The target is a DUF2573 domain-containing protein from the Bacillaceae. Its binding site runs along helices, where hydrophobic side chains lie among polar and positively charged ones. All structures and binding outcomes here are computed predictions, and none comes from an assay.

The target sequence, which may be a single domain of the protein: MANEFEEKFDALLKKYTELLLGDWSEEKQAKVEKWVMYTYISKSMPALTKHWNDTYPQAKEEVINLIREIKTLNDQHREAMANKKKQ

The starting binder, a nanobody of 118 residues: QVQLQESGGGLVQAGGSLRLSCAASGSTSSIDIMGWYRQAPGKEREFVAAILPNGLADYADSVKGRFTISRDNAKNTVYLQMNSLKPEDTAVYYCAVEVNMRLYPDYWGQGTQVTVSS

Modelled complex:
């Protein structure tokens, strides 16, 4: 069903998620993808994402929560790596 | 290669207001998220607020409703409006930026002292 290119690209996104958060799940990968796209668009086309936020306030709150979660997981991963070096 | 310069700190009575500013220079096109952190004597540095390029902001629970973060993308400057200040807000406030889609600050300012007297 998925073509060979799509499988290879998904492998890139899986590895990116693992390196960023310290582990992988399908749910975590989907959140990372949304974080990357939202952040890039908010920088390149801020009026678009600002309008989207105003149009869908509940979705805006979900994006805030998603970003918090990804940052927390990244913090925990970096702390775990730093602690392993101390041992 | 981002340099951050903070200003606006000082001494203020409880209930008062201060506005902090932080101007970024250098490779500013790489900046994604700008934010503020603070550190009181003998405590760990803690998150205060962060803002995305589109103006989407997040706050620590302890400052929600009292502090407002904003940014001017044309000036590469982030602001923190601090209202209803309390003695427990006394700290050195640091500007920080995240670059290149990282989830943690790469660059930090030198900090500006905020002192809230009772």
């Amino acid at each position: 069903m998925a073509n060979e290119f799509e499988e290879k690209f998904d492998a890139l996104l899986k590895k990116y998620t693992e390196l960023l958060l310290g582990d992988w799940s399908e749910e975590k990968q989907a959140k990372v993808e949304k974080w990357v796209m939202y952040t890039y668009i908010s920088k390149s086309m801020p009026a678009l994402t600002k309008h989207w936020n105003d149009t869908y306030p509940q979705a805006k709150e979900e994006v805030i929560n998603l970003i918090r979660e990804i940052k927390t997981l990244n913090d925990q991963h970096r702390e775990a790596m730093a602690n392993k070096k101390k041992q | 290669q981002v340099q951050l310069q903070e200003s606006g700190g000082g001494l203020v009575q409880a209930g008062g207001s201060l506005r902090l500013s932080c101007a970024a220079s250098g490779s500013t096109s790489s900046i994604d998220i700008m934010g503020w952190y603070r550190q009181a004597p003998g405590k760990e540095r803690e998150f205060v607020a962060a803002i995305l390029p589109n103006g989407l902001a997040d706050y620590a629970d302890s400052v929600k409703g009292r502090f407002t973060i904003s940014r001017d993308n044309a000036k590469n400057t982030v602001y923190l409006q601090m209202n209803s200040l309390k003695p427990e807000d006394t700290a050195v406030y640091y500007c920080a930026v995240e670059v290149n889609m990282r989830l943690y600050p790469d660059y930090w300012g030198q900090g500006t002292q905020v002192t809230v007297s009772s």

Residues are numbered sequentially along each chain, not by an antibody scheme. All three binding loops, CDR1, CDR2 and CDR3, reach the target. Each swap is made in the best binder so far, called the working design.

The binder with Ser29Tyr is predicted to be comparable to the starting design. This CDR1 position hydrogen bonds to the target's Lys43 through its backbone both before and after the swap, which probably explains why the side chain matters little. Serine stays.

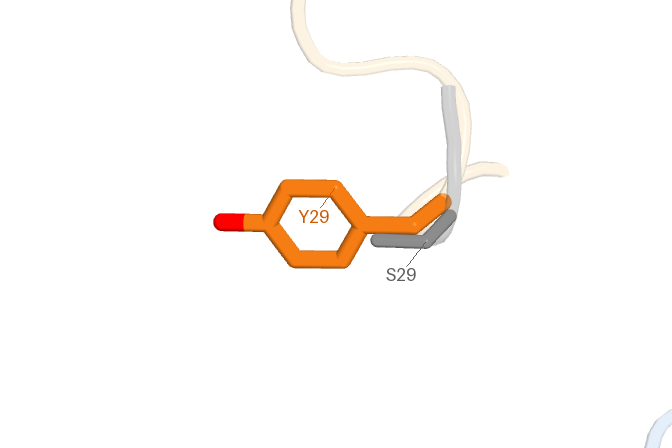
Ser29Tyr, with the old side chain gray and the new one orange; target residues, blue in close-ups, are too distant to appear here. Each close-up shows one of several predicted models, with close polar atoms joined by dashes; the text follows the consensus of the predictions, so the two can differ.

If you make Leu56Arg/Asp58Ser, predicted binding falls sharply. In CDR2, Leu56 rests against the target's Tyr38, Lys60 and Ile64, while Asp58 meets target Ile64 and forms a salt bridge with Arg68. The variant cannot be placed reliably. Adding positive charge and removing negative charge near basic residues is a plausible problem, though neither swap is tested alone.

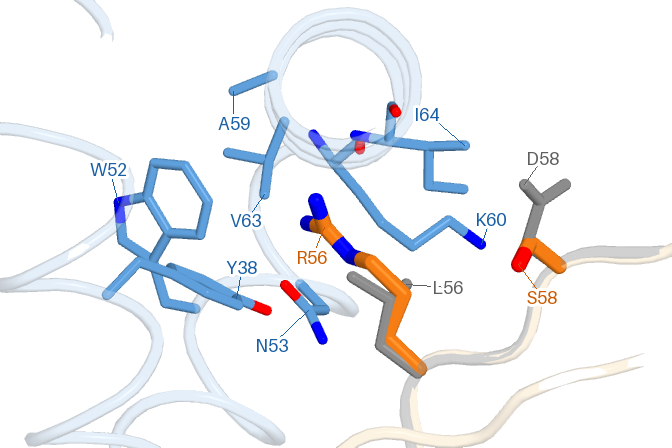
Leu56Arg/Asp58Ser laid onto the working design's pose, near target Tyr38, Lys60, Val63 and Ile64.

For Leu56Pro/Tyr104Phe, the computed verdict is a large loss. No trustworthy pose emerges, so the new contacts are unknown. Proline could distort CDR2 and give up leucine's packing, while phenylalanine removes the hydroxyl from a CDR3 residue that lies against the target's Arg78. The two effects cannot be separated.

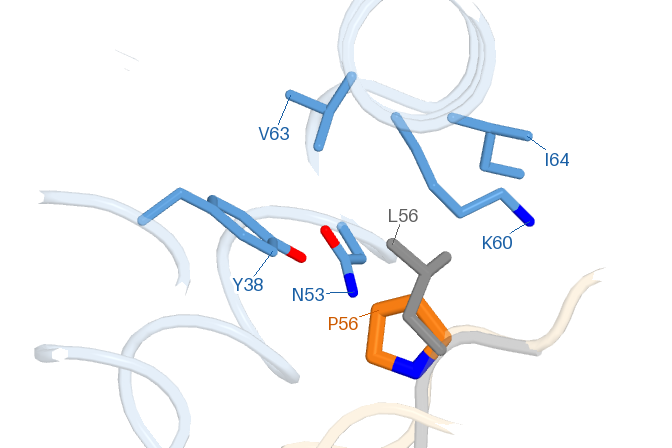
Leu56Pro laid onto the working design's pose, beside target Tyr38, Lys60 and Ile64.

With Asn54Asp, the binder is expected to hold the target more tightly. The CDR2 asparagine already hydrogen bonds to target Tyr38 and Thr49 and touches Ser42 and Pro46. Aspartate keeps all of this, adds hydrogen bonds to target Ser42 and Asn53, and nestles against Tyr38 and Thr49. Binder Asp32 also gains contact with target Thr39.

A carboxylate is a strong hydrogen bond acceptor, which likely suits this cluster of hydroxyl and amide donors. This becomes the working design.

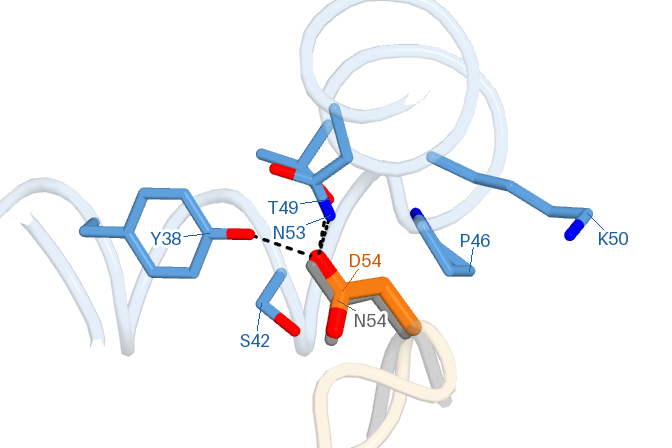
Asn54Asp among target Tyr38, Ser42, Pro46, Thr49, Lys50 and Asn53.

The Met101Val variant is one to drop, with far weaker modelled binding. In the working design, this CDR3 methionine lies against target Thr39 and Tyr40; valine meets Val36 and Thr39 instead. A short side chain that branches next to the backbone may fit this surface poorly, even though it is hydrophobic.

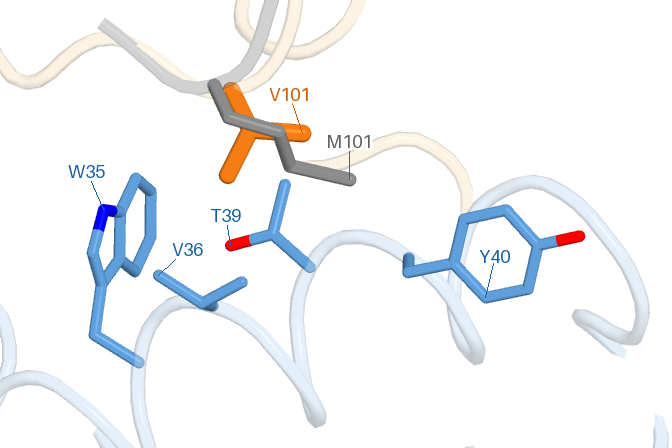
Met101Val beside target Trp35, Val36, Thr39 and Tyr40.

Grafting Ile31Tyr/Arg102Asn onto the working design greatly loosens its predicted grip. Binder Ile31 only grazes target Lys43, and tyrosine finds no lasting contact. Binder Arg102 brushes target Trp35, while asparagine brushes both Trp35 and Leu20. The cost may be indirect, since binder Ser29 loses its backbone bond to target Lys43 and binder Leu52 leaves target Ile67.

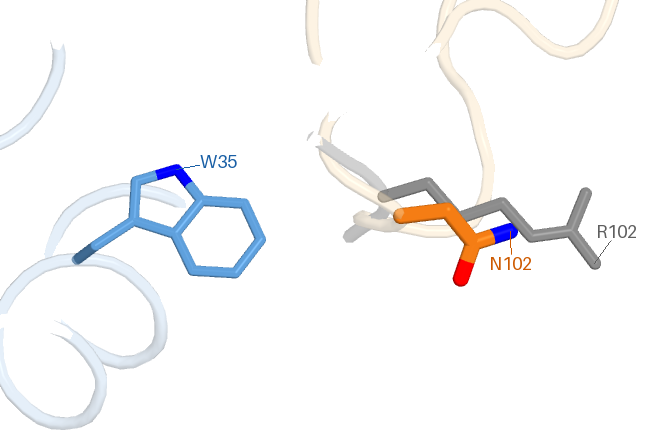
Arg102Asn next to target Trp35.

The binder with Pro53Tyr is a predicted match for the working design. Proline sits against target Ser42 and Lys43, and tyrosine against Lys43 and Pro46. It looks like an even trade, suggesting that this CDR2 position has room for a large ring but gains nothing from it. Proline stays.

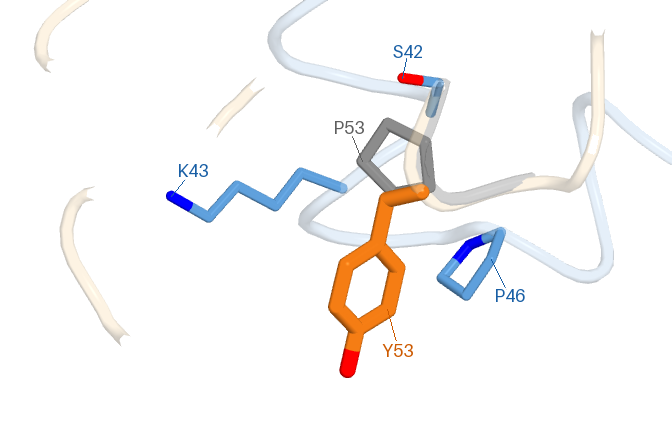
Pro53Tyr beside target Ser42, Lys43 and Pro46.

Make Pro53Phe/Leu103Asn, and computed binding drops steeply. In CDR3, Leu103 nests among target Leu20, Trp35, Ile70, Lys71 and Asn74. Asparagine packs only against Trp35 and Asn74, though it hydrogen bonds to the backbone of Ile70. Binder Phe53 keeps just target Lys43, and binder Asp32 leaves target Thr39. Since position 53 tolerates tyrosine, the likelier culprit is polar asparagine in a largely hydrophobic pocket.

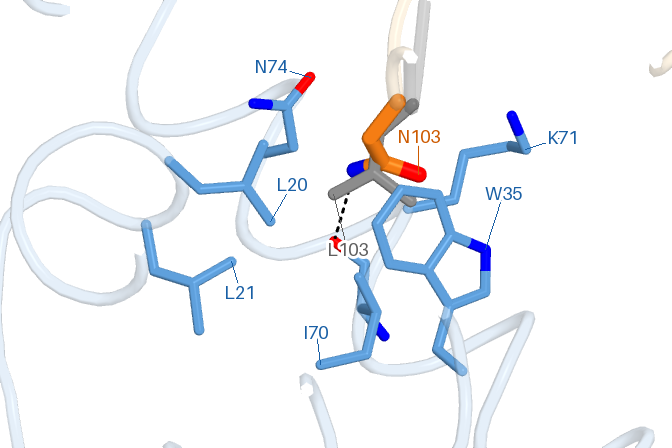
Leu103Asn among target Leu20, Trp35, Ile70, Lys71 and Asn74.

For Asp54Val, the predicted verdict is a heavy loss. Valine still touches target Ser42, Pro46 and Thr49, but all the hydrogen bonds from this position disappear, and binder Pro53 slips off target Ser42. Filling the space is apparently not enough here without polar atoms to meet the target's donors.

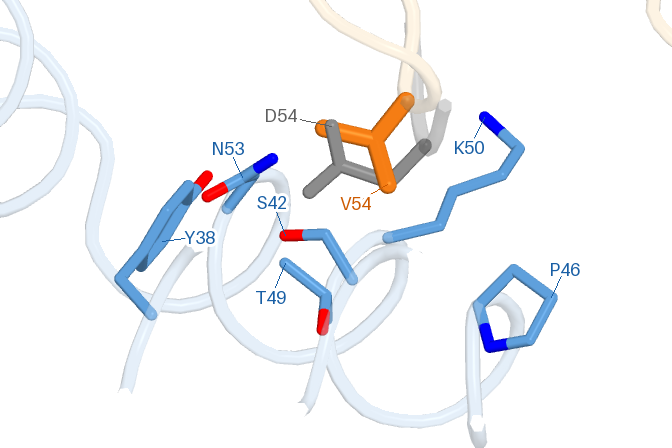
Asp54Val among target Tyr38, Ser42, Pro46, Thr49 and Asn53.

With Asp32Arg, the binder is modelled as binding much more loosely. The CDR1 aspartate touches target Thr39 and forms a salt bridge with Lys43. The variant has no dependable placement, but reversing the charge would be expected to turn that attraction into repulsion.

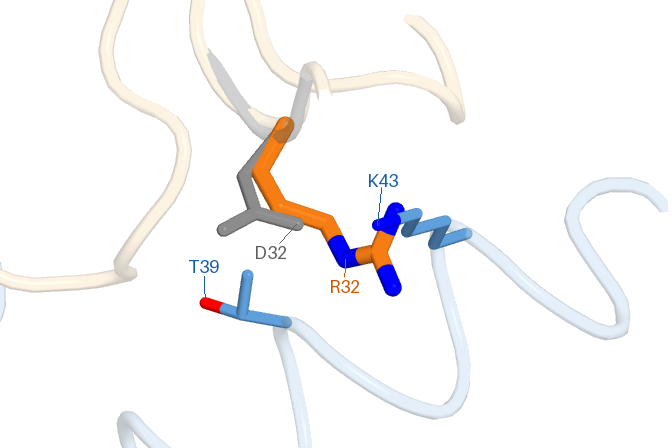
Asp32Arg laid onto the working design's pose, near target Thr39 and Lys43.

The Ile33Pro/Pro53Met variant is set aside, with much worse predicted binding. Proline gives up isoleucine's faint contact with target Lys71, and methionine shifts position 53 from target Ser42 and Lys43 to Lys43 and Pro46. Binder Asp32 loses both target Thr39 and its salt bridge, and binder Leu52 loses target Ile67. A proline next to Asp32 may bend CDR1 out of shape, although this pair cannot prove it.

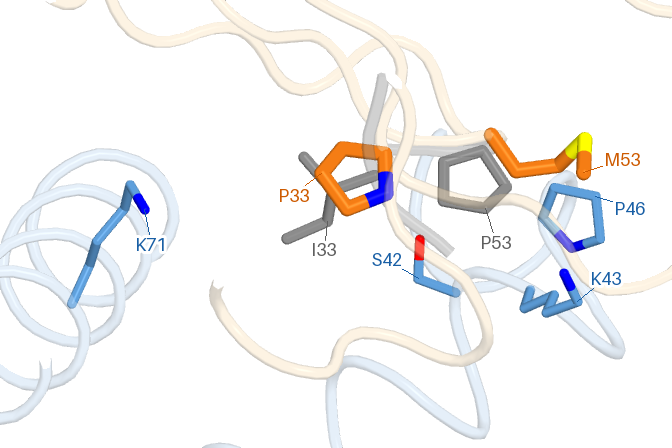
Ile33Pro/Pro53Met with target Ser42, Lys43, Pro46 and Lys71.

Adding Leu52Arg/Asp54Leu to the working design severely weakens its computed grip. The pose is too uncertain to read. One swap puts a charge where leucine meets target Tyr38 and Ile67, and the other removes the hydrogen-bonding carboxylate. The valine result suggests that losing Asp54 could be enough, so arginine's share is unknown.

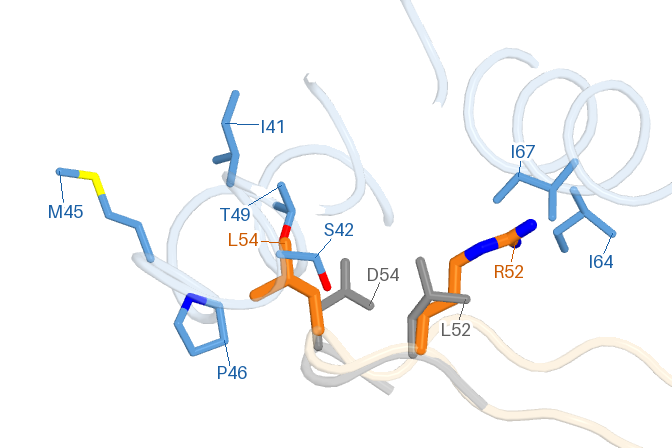
Leu52Arg/Asp54Leu laid onto the working design's pose, near target Ser42, Pro46, Thr49, Ile64 and Ile67.

The binder with Ala57Thr is predicted to be weaker than the working design. Both alanine and threonine at this CDR2 position only skim target Ile64, so the contacts do not explain the decline.

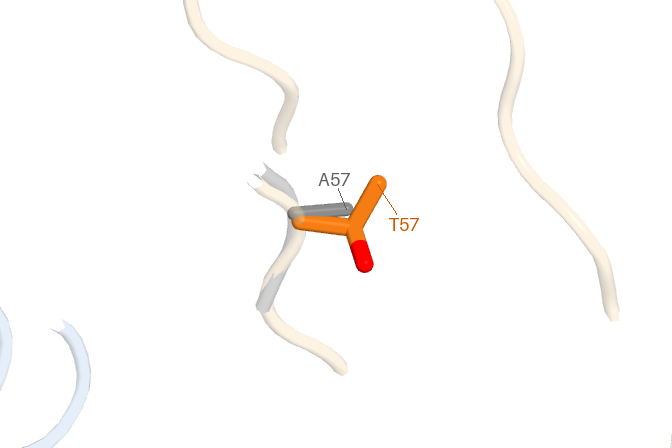
Ala57Thr, with no target residue near enough to be drawn.

If you make Leu103Glu, expected binding goes down a long way. Leucine's close fit and its backbone hydrogen bond to target Lys71 give way to glancing contacts with target Trp35 and Asn74. This swap isolates position 103, and the likely lesson is that a charged group is too costly to bury beside target Leu20, Trp35 and Ile70.

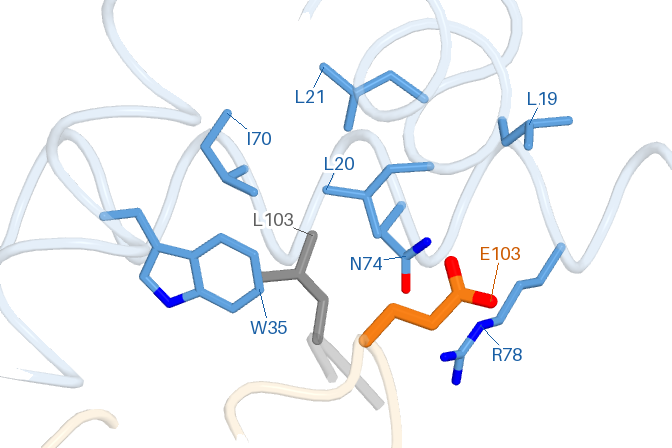
Leu103Glu among target Leu20, Trp35, Ile70, Asn74 and Arg78.

For Ile33Ala/Met101Leu, the computed verdict is a gain, and both swaps join the working design. Alanine drops the slight contact with target Lys71, and leucine keeps target Thr39 but not Tyr40. Binder Asp54 picks up target Lys50, while binder Ser29 and Leu52 lose their links to target Lys43 and Ile67, respectively.

These contacts do not readily explain the gain, and neither swap can take sole credit. They do suggest that losing target Tyr40 is not the whole reason valine fares badly at position 101.

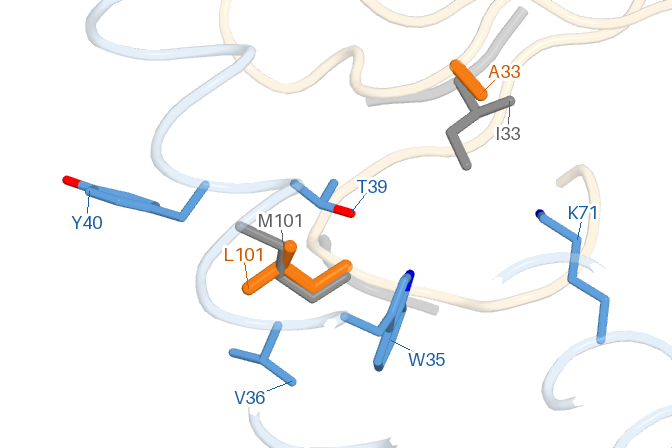
Ile33Ala/Met101Leu with target Trp35, Val36, Thr39, Tyr40 and Lys71.

With Asp54Ser/Leu103Asn, the binder is predicted to hold on far more loosely. Serine keeps hydrogen bonds to target Tyr38 and Ser42 but not to Thr49 or Asn53. Asparagine keeps target Trp35 and Lys71 but loses Leu20, Ile70 and Asn74. Binder Arg102 also comes near target Arg78, a like charge. Both the polar cluster and the hydrophobic pocket seem to suffer.

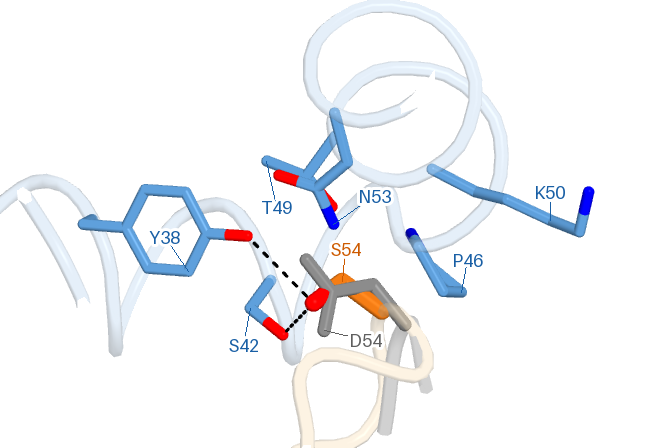
Asp54Ser among target Tyr38, Ser42, Thr49 and Asn53.

The Leu56Phe variant is dropped, as its modelled binding is far worse. Phenylalanine keeps leucine's contacts with target Tyr38, Lys60 and Ile64 and adds Val63 and Ile67, and binder Leu103 regains a backbone bond to target Lys71. However, binder Asp54 no longer presses against target Tyr38 or Lys50. The larger ring may nudge CDR2 out of its best seat, so touching more of the target need not help.

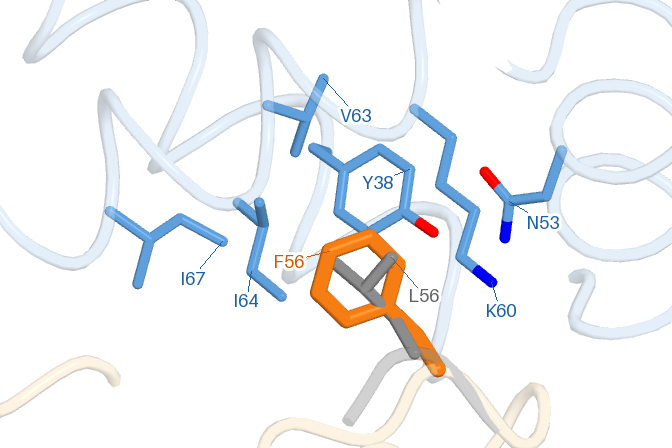
Leu56Phe among target Tyr38, Lys60, Val63, Ile64 and Ile67.

The best design overall carries Ile33Ala/Asn54Asp/Met101Leu. It is predicted to bind far better than the starting nanobody, and its interface is modelled with confidence.

Its sequence: QVQLQESGGGLVQAGGSLRLSCAASGSTSSIDAMGWYRQAPGKEREFVAAILPDGLADYADSVKGRFTISRDNAKNTVYLQMNSLKPEDTAVYYCAVEVNLRLYPDYWGQGTQVTVSS

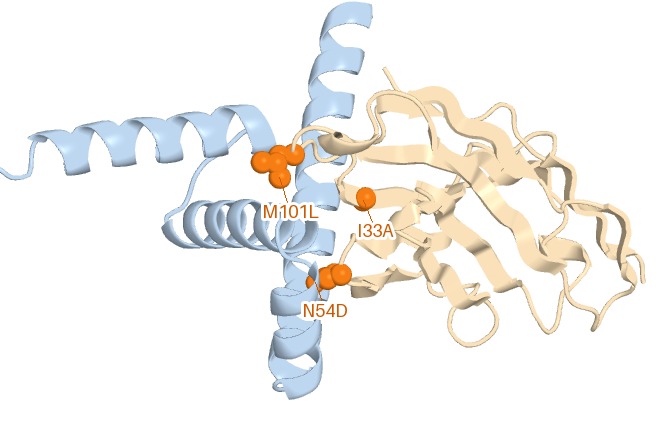
The final complex, with the target pale blue, the binder pale orange and the Ile33Ala/Asn54Asp/Met101Leu side chains as orange spheres.

The predictions favor a binder with two anchors of different chemistry. One is aspartate at position 54, hydrogen bonding to target Tyr38, Ser42, Thr49 and Asn53. The other is leucine at position 103, filling the pocket around target Leu20, Trp35 and Ile70. Medium-sized hydrophobic side chains support them, with binder Leu52 and Leu56 against target Tyr38, and binder Leu101 against target Thr39, the last favored in company with Ala33.

Acidic residues complement the target's positive charges: binder Asp32, Asp58 and Glu98 pair with target Lys43, Arg68 and Lys71, respectively, though only Asp32 is tested alone. Binder Tyr104 rests on target Arg78, and binder positions 29 and 53 accept tyrosine without benefit.

The predictions argue against a hydrophobic residue at binder position 54, a charged or polar one at 103, a positive charge at 32, valine at 101, threonine at 57 and extra bulk at 56.